# Designing a small helical binder for a glutaredoxin domain

The starting design is a 91-residue minibinder that lays three of its helices against a glutaredoxin domain-containing protein.

Target sequence: MASAFVKDTIKANKVVVFSKTYCPYCVKAKRALQQLTTNFHVVELDQRGDGDAIQDALLDLTGARSVPRVFVAGKFIGGGDDTAAKAASGELKTLLADVGAL

Starting binder sequence: SEDLEMLDRVYEVVMEVVSEESKEIVREQYEAMKKDPNFERDFEEQLEEHGAMTPEGVAALLFAMLVNALPEKDQKRARKRFKEFMKELAQ

Computed backbone of the complex, before any changes:
């Protein structure tokens, strides 16, 4: 159920952030994305009953259950620190442009 | 737990100084953190990931969690008060 949900979500949306509302690293990642695109989908795990199961599925896919988990065109690009670094270097803009998410 | 005790202390510090409008936002964040059954596990993982496994690191991350959604004005006010709290903690 949760593994299928994650796979379906990252397939259906060019940019996906798995997040918790109170997480400052998630806020940082969302702000970095907001500067580049309005086309990103957010899943707030703390607002769902199946949030723990989704985090377990993210562990399998990315190597960690921590949030944020950021995906572009179905590919994991990093957590909060990686996303912020990519934003600062210009790489995030390039990744988004390559998939038409700008 | 020690993390939840620190959360309560940092919550009180933030609530001392933020606007009445911001108090509701801080309360909502505080309640979301306490209601999340995985909060402590996930919080500890974030501390490890960022190399912040000290009382100061714990307090700083909890502070960030409580104030991240506030207007800049209230975040600035809260940071000023929090610096005083951190000096107390270091003693």
């Amino acid at each position: 159920m949760a593994s299928a949900f994650v796979k379906d979500t990252i397939k259906a949306n060019k940019v996906v952030v798995f997040s918790k509302t109170y997480c400052p690293y998630c806020v940082k990642a969302k702000r970095a994305l907001q500067q580049l695109t309005t086309n990103f989908h957010v899943v707030e795990l703390d607002q769902r009953g199946d949030g723990d199961a989704i985090q377990d599925a993210l562990l399998d896919l990315t190597g960690a259950r921590s949030v944020p988990r950021v995906f572009v065109a179905g590919k994991f690009i990093g957590g909060g620190d990686d996303t912020a670094a990519k934003a600062a270097s210009g790489e995030l803009k390039t990744l988004l442009a390559d998939v038409g998410a700008l | 737990s020690e993390d939840l005790e620190m959360l309560d202390r940092v919550y009180e510090v933030v609530m001392e100084v933020v606007s009445e409008e911001s108090k509701e936002i801080v309360r909502e964040q505080y309640e979301a953190m306490k209601k999340d059954p995985n909060f402590e596990r996930d919080f500890e993982e974030q501390l490890e990931e960022h190399g912040a496994m000290t009382p100061e690191g714990v307090a700083a991350l909890l502070f960030a969690m409580l104030v991240n959604a506030l207007p800049e004005k209230d975040q600035k006010r809260a940071r000023k008060r929090f610096k005083e709290f951190m000096k107390e903690l270091a003693q």

All structures here are computed, and each verdict rests on a prediction of the interface, with no affinity measured.

Binder helix 2, the following loop and parts of helices 3 and 4 surround the target's Tyr22. Helix 3 runs along a polar stretch of the target that includes Lys20, Asp52, Gln55 and Ser66, then reaches Tyr25 and Asp81. Helix 4 covers the target's Pro24 and Val27.

Edits are always in the binder. Each mutant is made from the best design so far, called the reference, and compared with it.

## Around the target's Tyr22 and Tyr25

The first mutant combines Phe39→Tyr with Asp42→Asn and is a far poorer predicted binder. Both positions lie in helix 3. In the reference, Phe39 rests against the target's Tyr22, while Asp42 forms a salt bridge with its Lys20 and a hydrogen bond with its Gln55. The mutant cannot be placed reliably, so its contacts are unknown. Asparagine removes a charge and tyrosine adds a hydroxyl, and either could be responsible.

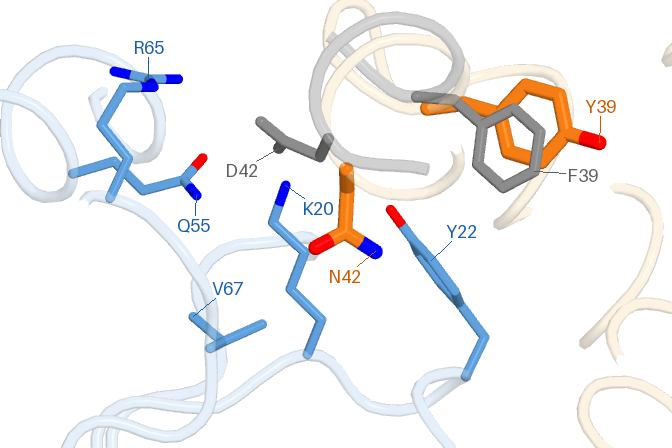
Asp42→Asn and Phe39→Tyr near the target's Lys20, Tyr22 and Gln55, with old side chains gray, new ones orange and target residues blue. The close-ups each come from a single predicted structure, whose polar contacts are dashed; some don't hold up in repeat predictions, and the text doesn't count them.

With His50→Arg and Asn68→Gln, the design outperforms the reference in silico. At position 50, in helix 3, arginine keeps histidine's packing and hydrogen bond with the target's Tyr25 and turns a hydrogen bond with Asp81 into a salt bridge. In helix 4, Gln68 retains asparagine's contacts with the target's Tyr22 backbone, Val27 and Arg31, and its longer side chain also reaches Pro24. Either gain could matter, and both edits are carried forward.

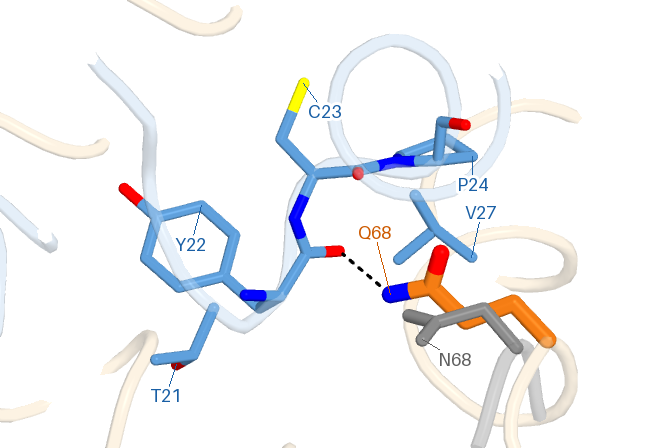
Asn68→Gln beside the target's Tyr22, Pro24 and Val27.

Met65→Ser, in helix 4, makes binding more likely by the model. Methionine lies against the target's Tyr22 and Pro24, whereas serine stays against Pro24 and hydrogen-bonds to the Tyr22 backbone. The binder's Asp36 and Phe43 now press on Tyr22 too, and its Arg41 bonds to Gln55, although Arg50 loses its hydrogen bond to Tyr25. A small polar residue probably satisfies the backbone while letting its neighbors close in. This mutant becomes the reference.

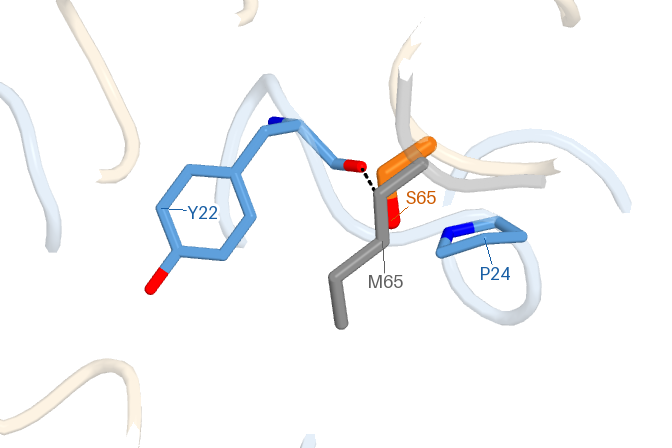
Met65→Ser next to the target's Tyr22 and Pro24.

Pairing Asp36→Leu with Asp42→Ser gives a much poorer predicted binder. Asp36, in the loop before helix 3, normally hydrogen-bonds to and lies against the target's Tyr22, and both aspartates form salt bridges with its Lys20. No dependable binding arrangement emerges for the mutant. Leaving that lysine without its acidic partners is a plausible cause.

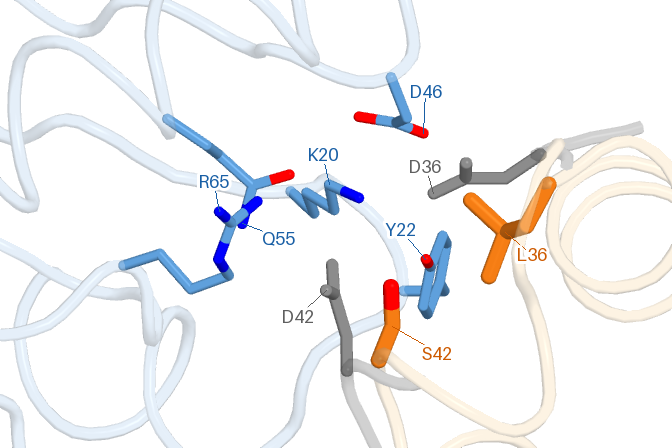
Asp36→Leu and Asp42→Ser, overlaid on the earlier design's pose, near the target's Lys20, Tyr22 and Gln55.

The mutant carrying Phe43→Leu in helix 3 and Leu62→Ile in helix 4 is a better predicted binder and takes over as the reference. Leu43 gives up phenylalanine's contact with the target's Tyr22, position 62 has no lasting target contact either way, and the binder's Arg41 loses its bond to Gln55. These contacts do not explain the gain, which might come from packing within the binder.

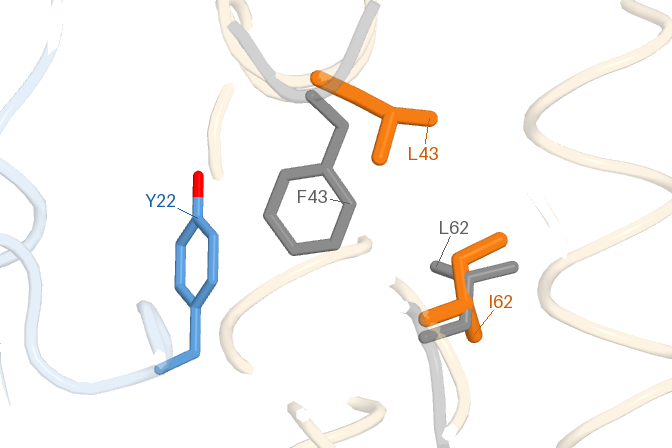
Phe43→Leu and Leu62→Ile, shown with the target's Tyr22.

## The target's Lys20, Arg65 and Arg31

Asp36→Gln together with Asp42→Thr underperforms by a wide margin in silico. In the reference, both aspartates pair with the target's Lys20, and Asp42 now also pairs with its Arg65. The mutant's placement is again too uncertain to read. These replacements can form hydrogen bonds but are neutral, which suggests that polarity alone is insufficient here.

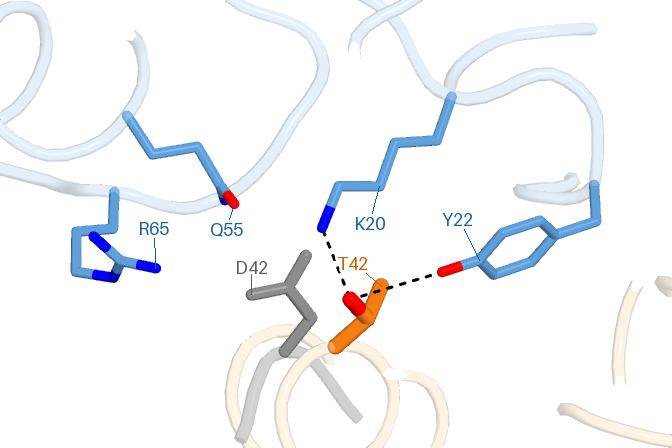
Asp42→Thr among the target's Lys20, Tyr22, Gln55 and Arg65.

Combining Arg50→Ile with Gln68→Arg leaves the design far less likely to bind, by the model. Isoleucine keeps neither arginine's packing on the target's Tyr25 nor its salt bridge with Asp81. Arg68 still covers the target's Pro24 and Val27 but lacks the hydrogen bond to the Tyr22 backbone. Binder Gln29 gains a bond to the Thr21 backbone, yet Glu49 and Leu61 lose their hold on the target, suggesting a wider loosening.

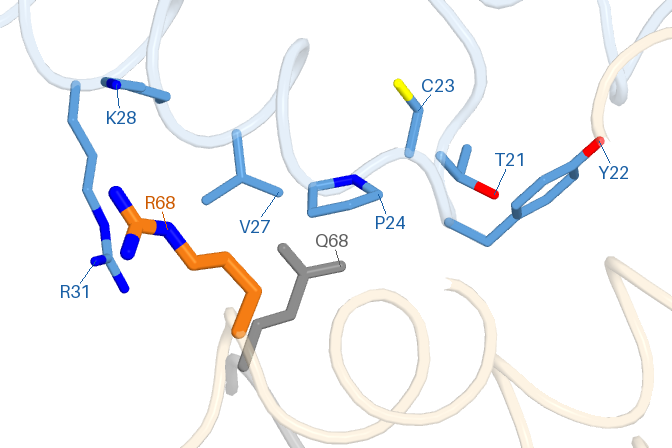
Gln68→Arg near the target's Tyr22, Pro24, Val27 and Arg31.

Ala32→Met with Asp42→Gln yields a markedly poorer predicted binder. In helix 2, alanine sits against the target's Tyr22, while the larger methionine only grazes it. Gln42 hydrogen-bonds to the target's Gln55 and Val67 backbone but cannot form the salt bridges with Lys20 and Arg65. The lost charge may again be costly, though methionine could contribute.

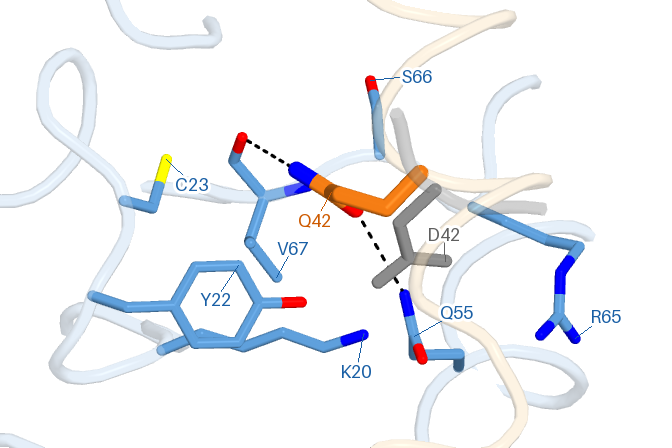
Asp42→Gln with the target's Lys20, Gln55, Arg65 and Val67.

The mutant with Asp42→Glu and Gln68→Leu performs about as well as the reference in silico, and the reference stays. Glutamate keeps the salt bridge with the target's Lys20 and the bond to Gln55, loses Arg65, and adds packing and a backbone hydrogen bond at Val67. Leu68 gives up the bond to the target's Tyr22 backbone but extends its packing to Lys28. Comparison with the neutral replacements suggests that charge matters more than length at position 42, although the two edits could offset each other.

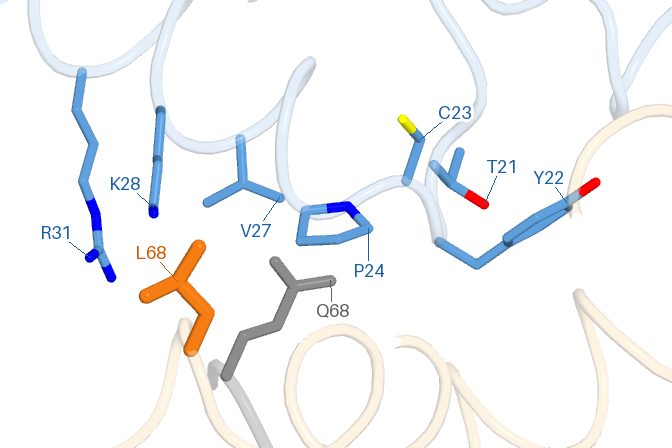
Gln68→Leu beside the target's Tyr22, Pro24, Val27 and Lys28.

Asn38→Ser plus Leu70→Met outperforms the reference in silico, and both edits are kept. Serine, in helix 3, hydrogen-bonds to the target's Asp52 just as asparagine does. Loop position 70 makes no persistent target contact with either side chain. The contacts offer no explanation for the improvement.

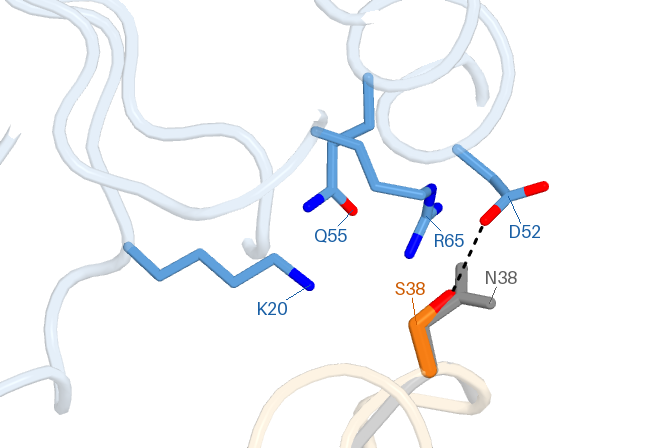
Asn38→Ser near the target's Lys20, Asp52, Gln55 and Arg65.

## Across the target's Tyr25, Asp81 and their surroundings

When Ala32→Met accompanies Arg50→Lys, the result is a poorer predicted binder. Met32 again only brushes the target around Tyr22, where alanine fits closely. Lysine preserves arginine's contacts with the target's Tyr25 and Asp81. Elsewhere, binder Glu45 loses the salt bridge it makes with the target's Arg65 in the reference, and Gln68 loses its backbone bond to Arg31. The cost cannot be assigned to either edit.

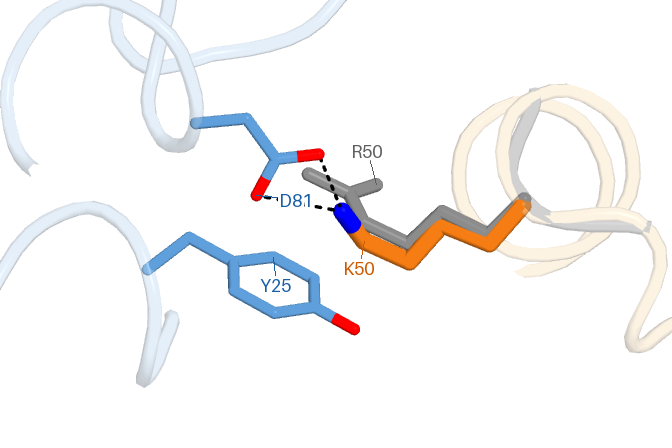
Arg50→Lys beside the target's Tyr25 and Asp81.

Gln68→Arg on its own makes binding less likely by the model. Packing on the target's Pro24 and Val27 survives, but the hydrogen bonds with Tyr22 and Arg31 disappear, and the new positive charge sits close to Arg31. Since the Leu68 mutant also lacks the Tyr22 bond without an overall cost, repulsion may be part of the explanation.

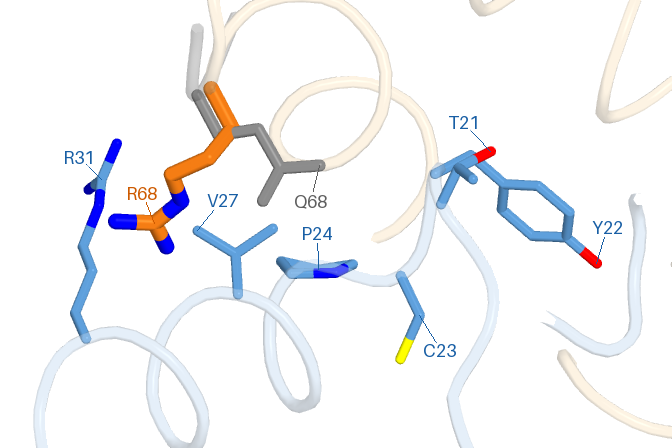
Gln68→Arg with the target's Tyr22, Pro24, Val27 and Arg31.

Arg41→Ser with Arg50→His underperforms heavily in silico. In helix 3, Arg41 lies against the target's Arg65 despite their like charges, and serine abandons that contact. Binder Ser38 gains a hydrogen bond to Arg65, but Asp42 and Glu45 both lose their salt bridges with it. His50 stays against the target's Tyr25 but offers Asp81 only a hydrogen bond. Weakened charge pairing at both sites may account for the drop.

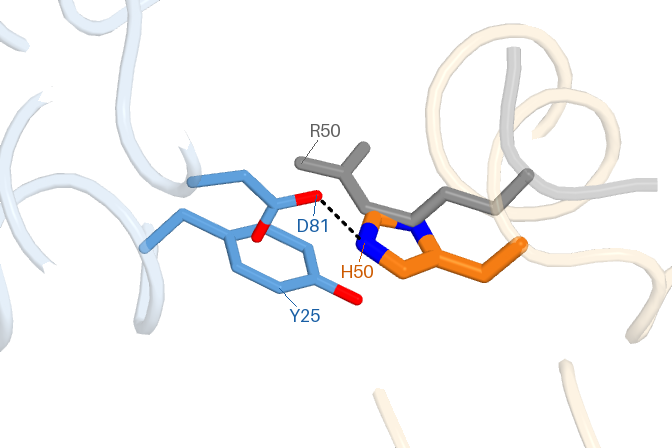
Arg50→His next to the target's Tyr25 and Asp81.

Gln29→Met and Glu49→Phe together give a poorer predicted binder. In helix 2, methionine rests on the target's Tyr22 as glutamine does. In helix 3, phenylalanine cannot replace glutamate's hydrogen bond to the target's Ser66 and finds no stable contact of its own. Binder Glu45 also loses its salt bridge. The contacts point toward position 49, without isolating it.

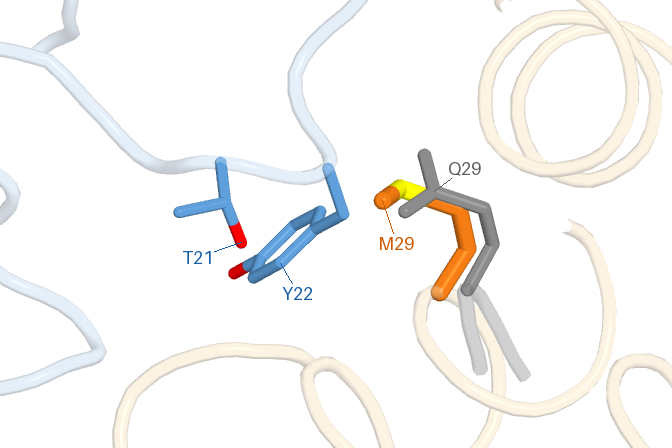
Gln29→Met beside the target's Thr21 and Tyr22.

The mutant bearing Phe39→Leu and Arg50→Lys is less likely to bind, by the model. Leu39 still touches the target's Tyr22, and Lys50 still meets its Tyr25 and Asp81, while binder Glu45 again parts from Arg65. The edited residues' contacts reveal little. Perhaps the flat groups of phenylalanine and arginine suit the tyrosine rings better.

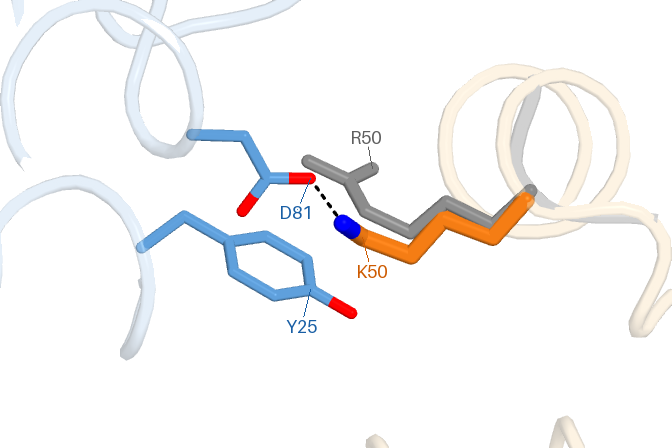
Arg50→Lys with the target's Tyr25 and Asp81.

With Arg41→Asp and Glu49→His, the design underperforms in silico. Aspartate might seem a natural partner for the target's Arg65, yet it makes no lasting contact in place of arginine's packing. His49 loses the bond to the target's Ser66 and only skims Asp81. Binder Ser38 picks up a bond to Arg65, but Glu45 loses its salt bridge and Gln68 its bond to Arg31. Complementary charge presumably helps only when the side chain can reach its partner.

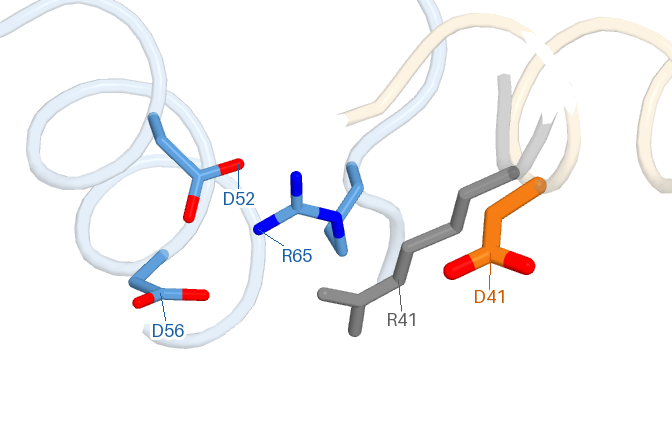
Arg41→Asp near the target's Asp52, Asp56 and Arg65.

## The whole interface

The best design carries Asn38→Ser, Phe43→Leu, His50→Arg, Leu62→Ile, Met65→Ser, Asn68→Gln and Leu70→Met. It is a far better predicted binder than the start, and its interface is modelled with confidence.

Final binder sequence: SEDLEMLDRVYEVVMEVVSEESKEIVREQYEAMKKDPSFERDLEEQLEERGAMTPEGVAALIFASLVQAMPEKDQKRARKRFKEFMKELAQ

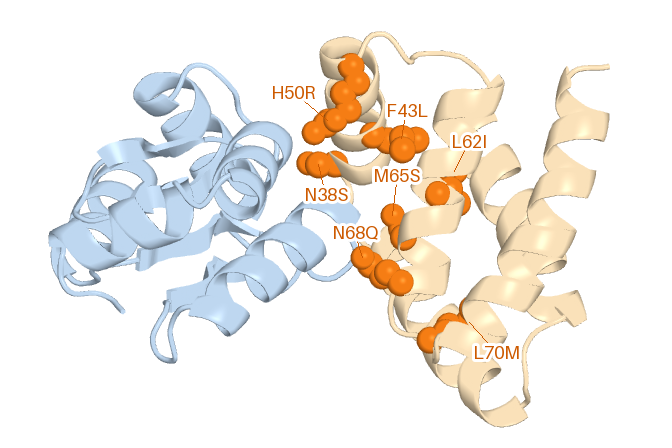
The final complex, with the target pale blue, the binder pale orange and side chains that differ from the start as orange spheres.

The predictions favor a binder that encloses the target's Tyr22 with Gln29, a small Ala32, Met33 and an aromatic Phe39, while a small polar Ser65 bonds to its backbone. They favor acidic side chains at binder positions 36, 42 and 45, facing the target's Lys20 and Arg65, with Arg41 packed alongside. Binder Ser38, Gln46 and Glu49 supply hydrogen bonds to the target's Asp52, Val67 backbone and Ser66. Position 50 does best with arginine, spanning the target's Tyr25 and Asp81, and position 68 suits a neutral side chain that covers Pro24 and Val27, supported by Leu61 and Ala64 on Pro24.

The predictions argue against positive charge at binder position 68, beside the target's Arg31. They also discourage neutralizing position 42, enlarging position 32, or replacing Arg41, Glu49 or Arg50, though these lessons come from paired edits and are less certain.